A phenylalanine on an exposed helix face marks this site, with a short loop on one side and several basic side chains nearby. The target is a four helix bundle protein from unclassified Chloroflexota, possibly a single domain of it, and the binder is a nanobody. All structures and mutation effects came from computation, and none was measured experimentally.

Target sequence: MATAPRNIQERTFEFGVRVIRLVDRLPRTNAGNMIGQQLIRAGTSVGANMQEADAAESKKDFIHKTGIALKEAKESYYWLRLVDATLLPNDAEVKALMQEARELSLSLGAIKSRASKSRLVRRNSVSS

Starting nanobody: QVQLVESGGGLVQPRGSLRLSCAASGFISSFLLVSWYRQAPGKEREMVSTINISKGTTNYSDSVKGRFTISRDNAKNTVYLHMNSLKPEDTAVYYCNAFNYGTDPWGQGTQVTVSS

Predicted structure:
Amino acid sequence: MATAPRNIQERTFEFGVRVIRLVDRLPRTNAGNMIGQQLIRAGTSVGANMQEADAAESKKDFIHKTGIALKEAKESYYWLRLVDATLLPNDAEVKALMQEARELSLSLGAIKSRASKSRLVRRNSVSS
Amino acid sequence: QVQLVESGGGLVQPRGSLRLSCAASGFISSFLLVSWYRQAPGKEREMVSTINISKGTTNYSDSVKGRFTISRDNAKNTVYLHMNSLKPEDTAVYYCNAFNYGTDPWGQGTQVTVSS
């Protein structure tokens, strides 16, 4: 793993890759297939939406795309929690991905929040 | 920490033109979006124009479409706002903003006054 912080684009791409590889290891049961489909969709959508945010045409557009990515990171965390509780208990990669999904949610939330506050930029009544 | 300095404002007659500059103390290629905002007395600050630095795509508010053009010069670390067909309604302090996920610096602004 890299020792320096990766940019969010690379980090969310890597998350998608790891999710795909994890889903390939799920049991081929009704639950495994169903949860796997939801997890792979949500997990790969995080990076896909951040790729779109990289091409944003305005800060408003960036906030929207980042907001979608944030929701997908949170959804990924939920599916990973179900995998950890049922399909692959005590699996090291599941737990690492749960931690990464939480960290991505915090990072994306902070990015979105900062962009939102800047777009609002204090009105002409900025307290002095 | 990158600092932004706007310049090029001034007094201009209606239908006149001005070019604003937003010079960065660091590389503008490190930013995702650079935007011009403006704030007239008694009004909220509003977005005027935005450029995506890496893609070169641009966006304009409806009030300035067809009259204003945003552009960049990466070698000079500067973003420009070319303002044509100026109207008294364009009178405002114009601010430059740059955004890169975790950073969002603002300039101090440059006054544009279009005489009535």
């Amino acid at each position: 793993m890299a020792t320096a912080p990766r940019n969010i684009q690379e980090r969310t791409f890597e998350f998608g890759v790891r999710v795909i590889r994890l889903v390939d290891r799920l049991p081929r049961t009704n639950a495994g297939n169903m949860i796997g489909q939801q997890l792979i969709r949500a997990g790969t959508s995080v990076g896909a939406n951040m790729q779109e945010a990289d091409a944003a045409e305005s800060k408003k557009d960036f906030i929207h795309k980042t907001g979608i990515a944030l929701k997908e990171a949170k959804e990924s965390y939920y599916w990973l929690r179900l995998v950890d509780a049922t399909l692959l208990p005590n699996d090291a990669e599941v737990k690492a991905l749960m931690q990464e999904a939480r960290e991505l949610s915090l990072s994306l939330g902070a990015i979105k929040s900062r962009a939102s506050k800047s777009r609002l930029v204090r009105r002409n009544s900025v307290s002095s | 920490q990158v600092q932004l300095v706007e310049s090029g404002g001034g007094l201009v007659q209606p239908r006149g033109s001005l070019r604003l500059s937003c010079a960065a103390s660091g590389f503008i290629s490190s930013f995702l979006l650079v935007s011009w905002y403006r704030q007239a007395p008694g009004k909220e600050r509003e977005m005027v124009s935005t450029i995506n630095i890496s893609k070169g795509t641009t966006n304009y508010s409806d009030s300035v479409k067809g009259r204003f053009t945003i552009s960049r010069d990466n070698a000079k670390n500067t973003v420009y706002l070319h303002m044509n067909s100026l109207k008294p309604e364009d009178t405002a302090v114009y601010y430059c903003n740059a955004f890169n996920y975790g950073t969002d610096p603002w300039g101090q602004g440059t006054q544009v006054t279009v005489s009535s």

Both chains are numbered sequentially, without an antibody numbering scheme. In the starting model, nanobody residues L32, F99 and Y101 surrounded the target's F62, while L33, N97, F99 and D104 engaged its K59. CDR2 lay along target residues D54 to S58. Each candidate was built from the current lead and compared with it.

## Candidate 1: T50Q

T50Q was computed to be unfavorable. T50, in CDR2, had rested against the target's loop residue S58, and the glutamine variant could not be placed reliably. A longer, more flexible side chain may fit poorly so close to the loop. The starting design remained the lead.

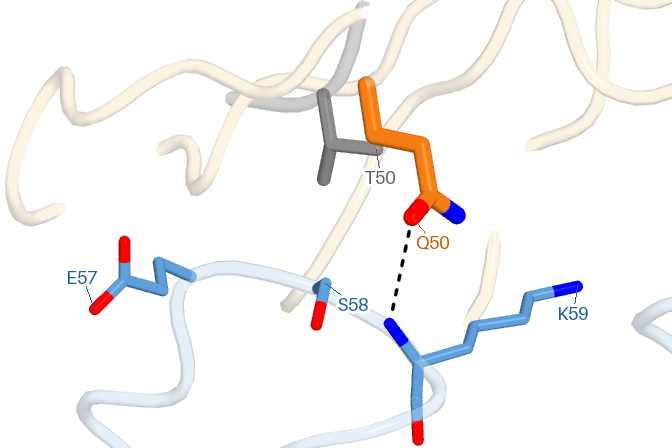
T50Q near target E57, S58 and K59, with the old side chain in gray, the new one in orange and target residues in blue. Each close-up shows one of several predicted models, with close polar atoms joined by dashes; the description keeps to bonds found in a majority of the models.

## Candidate 2: L33K+Y101K+G102D

Predicted affinity decreased sharply with L33K+Y101K+G102D, and the lead was unchanged. L33 in CDR1 had lain against target K59, while Y101 in CDR3 had covered I8, F62 and I111 and hydrogen-bonded to Q9. No dependable binding mode emerged. Placing lysines beside a target lysine and on a hydrophobic patch could both be costly, although neither was separated from G102D.

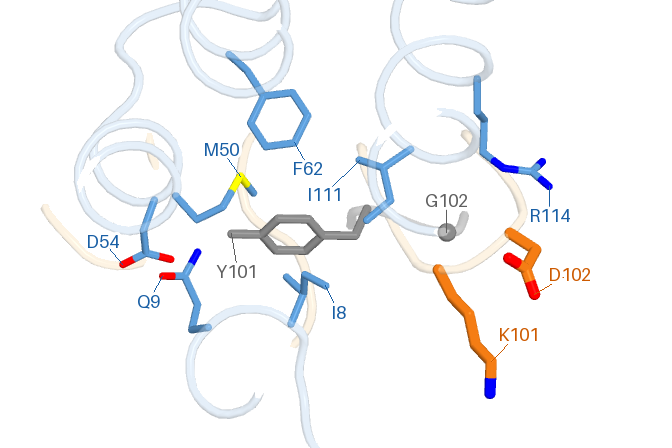
Y101K and G102D overlaid on the earlier pose, with target I8, F62, I111 and R114.

## Candidate 3: Y101W+G102E

Y101W+G102E was predicted to stabilize the complex. Tryptophan kept the tyrosine's contacts with target I8, F62 and I111 and extended to M50 and A53. It packed against Q9, hydrogen-bonded to D54 instead, and made a backbone hydrogen bond to R114. E102, like the glycine, only grazed R114, but the backbones of nanobody N100 and T103 now bonded to that arginine, and D104 formed a salt bridge with it.

The larger ring plausibly filled the patch better, though the two mutations were not tested apart. This candidate became the current lead.

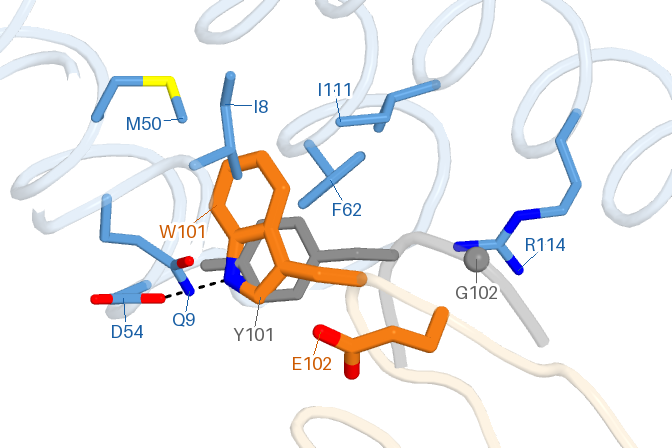
Y101W and G102E with target I8, Q9, M50, D54, F62, I111 and R114.

## Candidate 4: L33V+E102D+D104E

L33V+E102D+D104E was computed to be strongly unfavorable and was dropped. In the lead, L33 touched target S58 and K59, E102 was peripheral, and D104 bonded to R114 and S118. The variant's position on the target was uncertain. All three changes conserved chemical character, suggesting that side-chain length or shape mattered at one or more of these positions.

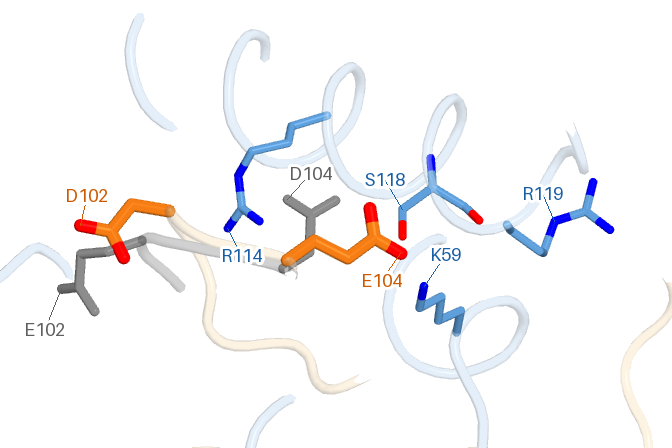
D104E and E102D superimposed on the earlier pose, beside target K59, R114, S118 and R119.

## Candidate 5: N52L

N52L alone caused a large decrease in predicted affinity and was not kept. The CDR2 asparagine had hydrogen-bonded to the backbone of target D54 and A56, where a helix gives way to the loop. Leucine is similar in size but cannot form these bonds, which probably explains why no convincing complex was obtained.

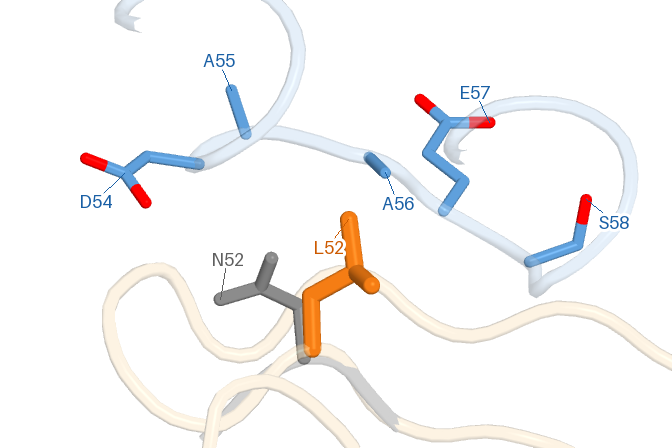
N52L placed on the earlier pose, alongside target D54 to S58.

## Candidate 6: N59Q+F99L+E102K

N59Q+F99L+E102K was predicted to destabilize the complex severely, so the lead stood. F99 had contacted target K59, F62, R114 and A115, whereas nanobody N59 and E102 only skimmed the surface. The variant had no well-defined pose. Reversing the charge near target R114 may have contributed, but no single mutation could be held responsible.

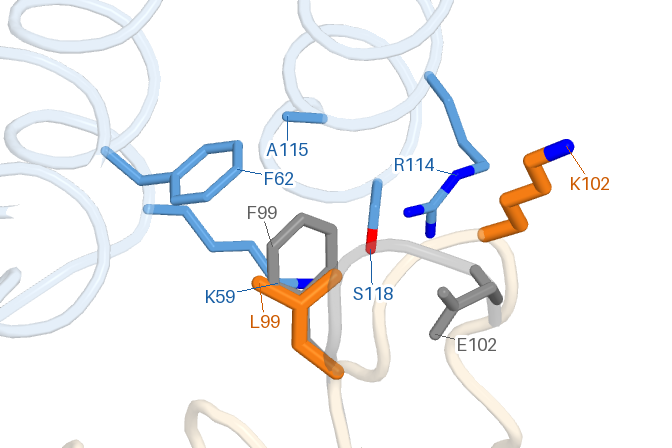
F99L and E102K mapped onto the earlier pose, with target K59, F62, R114, A115 and S118.

## Candidate 7: F99W+W101S+E102Q

Predicted affinity fell steeply for F99W+W101S+E102Q, which was discarded without yielding a trustworthy pose. Serine could hardly replace the tryptophan's broad coverage around target F62 and I111. The bulkier ring at position 99 may also have crowded the space between target K59 and A115, and the effect of neutralizing E102 was unresolved.

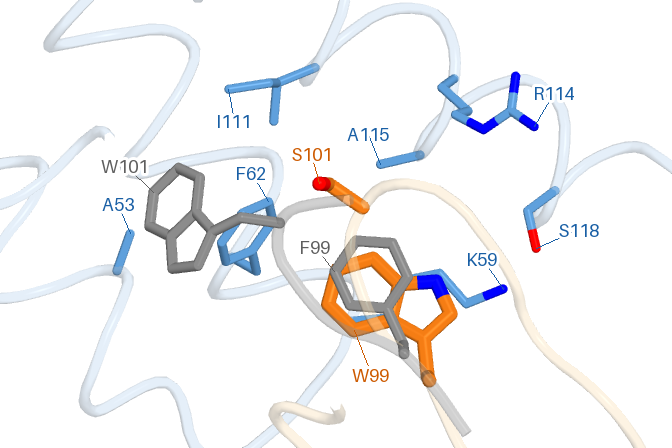
W101S and F99W with target A53, K59, F62, I111, R114, A115 and S118.

## Candidate 8: D104N

D104N was computed to be highly unfavorable and was rejected. The aspartate had paired with target R114 and hydrogen-bonded to S118, and the asparagine variant could not be docked with confidence. Because this mutation preserves shape while removing charge, the result pointed to the salt bridge as an important anchor.

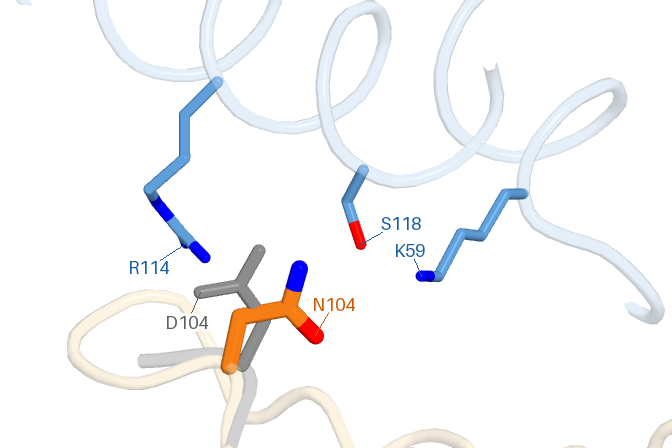
D104N overlaid on the earlier pose, near target K59, R114 and S118.

## Candidate 9: L32Y+L33H+D104Q

With L32Y+L33H+D104Q, predicted affinity decreased greatly, and the lead was retained. The CDR1 leucines had packed against target D54 and F62 (L32) and S58 and K59 (L33). No reliable arrangement replaced these contacts. Losing the charge at position 104 might have been sufficient, as in candidate 8, so little could be concluded about the two rings.

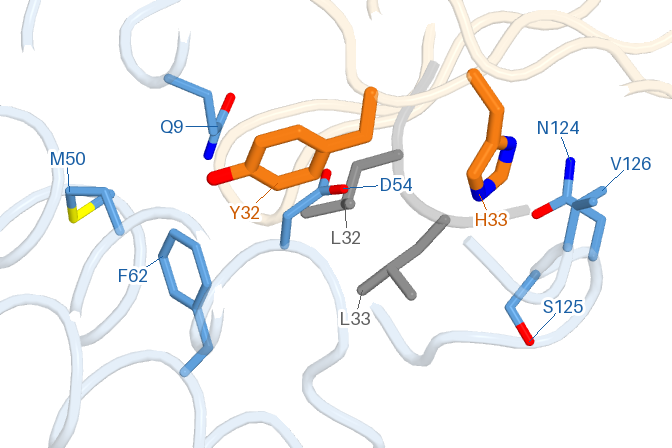
L32Y and L33H with target Q9, M50, D54, F62 and N124 to V126.

## Candidate 10: F99Y+N100D

F99Y+N100D was predicted to be strongly destabilizing and was set aside. Its binding mode was indeterminate. The added hydroxyl may have been hard to accommodate where F99 met target F62 and A115. N100 had bonded to R114 through its backbone, which aspartate retains, so that contact did not explain the result.

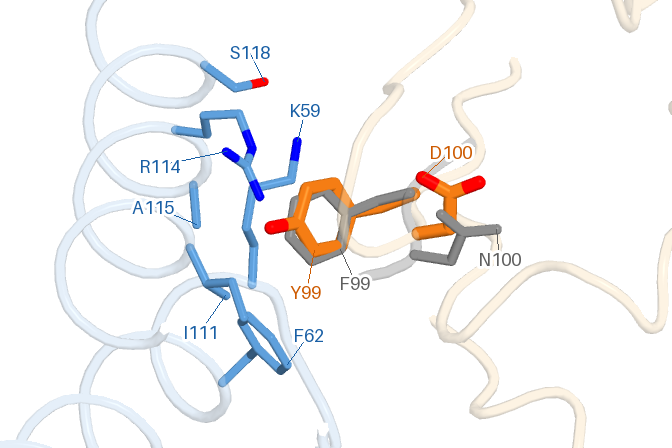
F99Y and N100D among target K59, F62, I111, R114, A115 and S118.

## Candidate 11: L33T

L33T was computed to be very unfavorable and was not adopted. Leucine had reached target S58 and K59, whereas the threonine variant lacked a credible pose. A shorter, more polar side chain probably covers this surface, including the aliphatic stem of the lysine, less well.

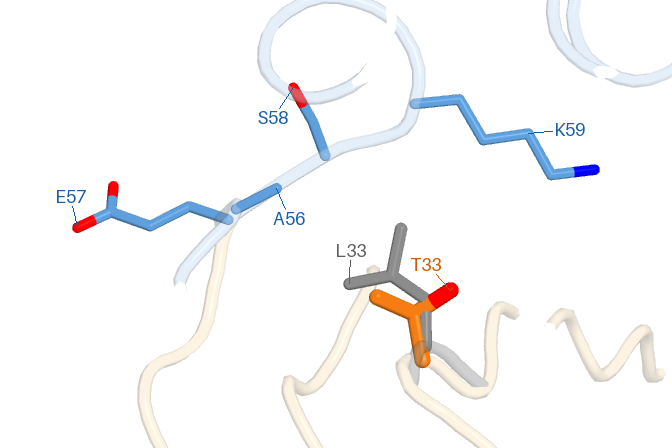
L33T superimposed on the earlier pose, next to target A56 to K59.

## Candidate 12: L32I+K55R+T103V

Predicted affinity increased with L32I+K55R+T103V. I32 kept the leucine's contacts with target D54 and F62, and V103 kept the backbone hydrogen bond to R114. In CDR2, R55 rested on target A55, which the lysine had scarcely reached. These modest differences did not clearly explain the gain or assign it to one mutation. All three were carried into the new lead.

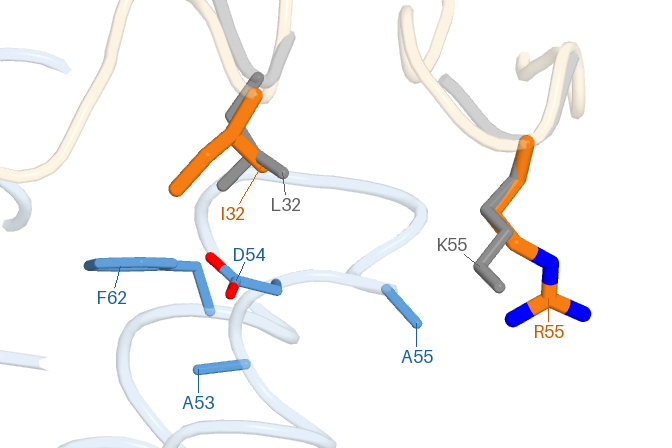
L32I and K55R with target A53, D54, A55 and F62.

## Candidate 13: I32L+L33F+N52E

I32L+L33F+N52E was predicted to destabilize the complex markedly, leaving the lead in place. The model did not settle on a convincing interface. Leucine at position 32 had been tolerated earlier, making the other changes likelier causes. Glutamate cannot donate hydrogen bonds to the target backbone as N52 could, and phenylalanine may be too bulky beside target S58 and K59.

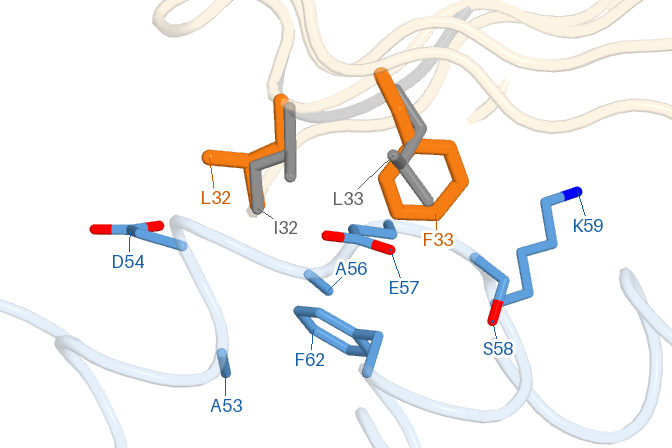
L33F and I32L placed on the earlier pose, with target A53, D54, A56 to K59 and F62.

## Candidate 14: F99L

F99L on its own was computed to be favorable and became the current lead. Leucine kept the packing against target K59 and F62 but gave up A115. Nanobody L33 gained a contact with A56, W101 hydrogen-bonded to Q9, and a backbone bond to R114 shifted from V103 to E102.

The smaller side chain may have let the neighboring loops settle more closely. The loss in candidate 6 therefore probably reflected its other mutations or its different background.

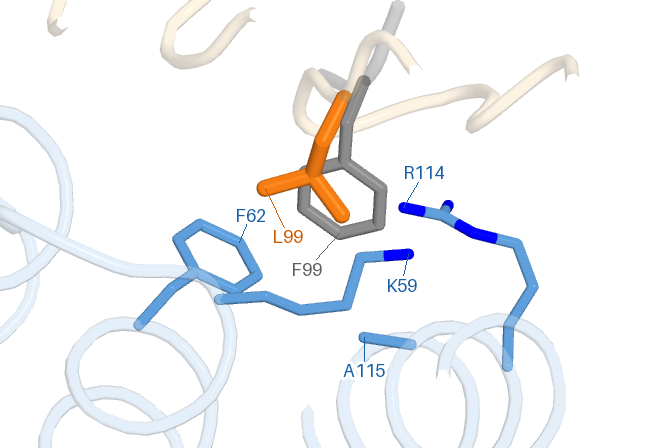
F99L with target K59, F62, R114 and A115.

## Candidate 15: T50Y+N59G

T50Y+N59G decreased predicted affinity and was not retained. Y50 lay against target E57 instead of S58, and G59 lost the asparagine's faint contact with the loop. Packing appeared between nanobody N52, W101 and W106 and target A55, D54 and R119, respectively. However, L33 lost A56 and N97 lost its hydrogen bond to K59, suggesting a shift in pose that cost more than it gained.

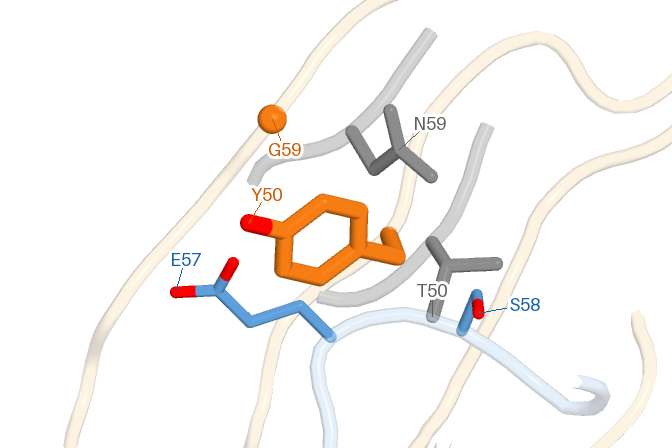
T50Y and N59G beside target E57 and S58.

## Final design

Candidate 14 was the best overall, carrying L32I+K55R+F99L+Y101W+G102E+T103V. It was computed to be far more favorable than the starting design, with moderate confidence in the modelled interface.

Final nanobody: QVQLVESGGGLVQPRGSLRLSCAASGFISSFILVSWYRQAPGKEREMVSTINISRGTTNYSDSVKGRFTISRDNAKNTVYLHMNSLKPEDTAVYYCNALNWEVDPWGQGTQVTVSS

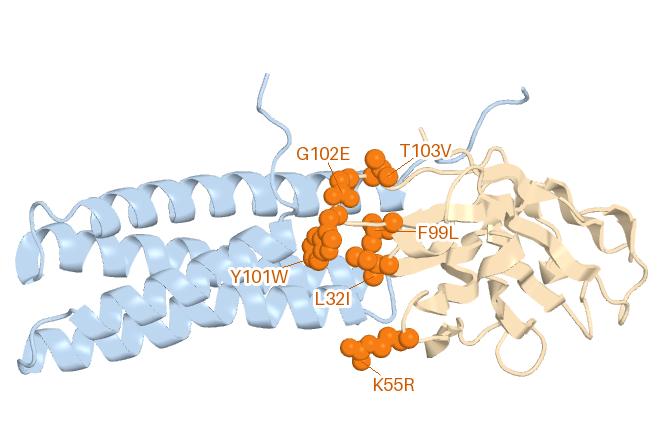
The final complex, with the target in pale blue, the nanobody in pale orange and side chains that differ from the start as orange spheres.

## What the target favors

The predictions favored a large aromatic at nanobody position 101, with tryptophan spanning target I8, M50, A53, F62 and I111, flanked by aliphatic residues at 32 and 99. Leucine at 33 suited target S58 and K59. The favored polar anchors were D104, together with the CDR3 backbone, at target R114, and N52 at the backbone of D54 and A56. N97 also bonded to target K59, although it was never varied.

Single mutations argued against neutralizing D104, making position 52 hydrophobic, putting a short polar residue at 33 or lengthening T50 to glutamine. Combined mutations suggested, less firmly, avoiding small or charged residues at 101, larger rings at 99 and added positive charge near target K59 or R114.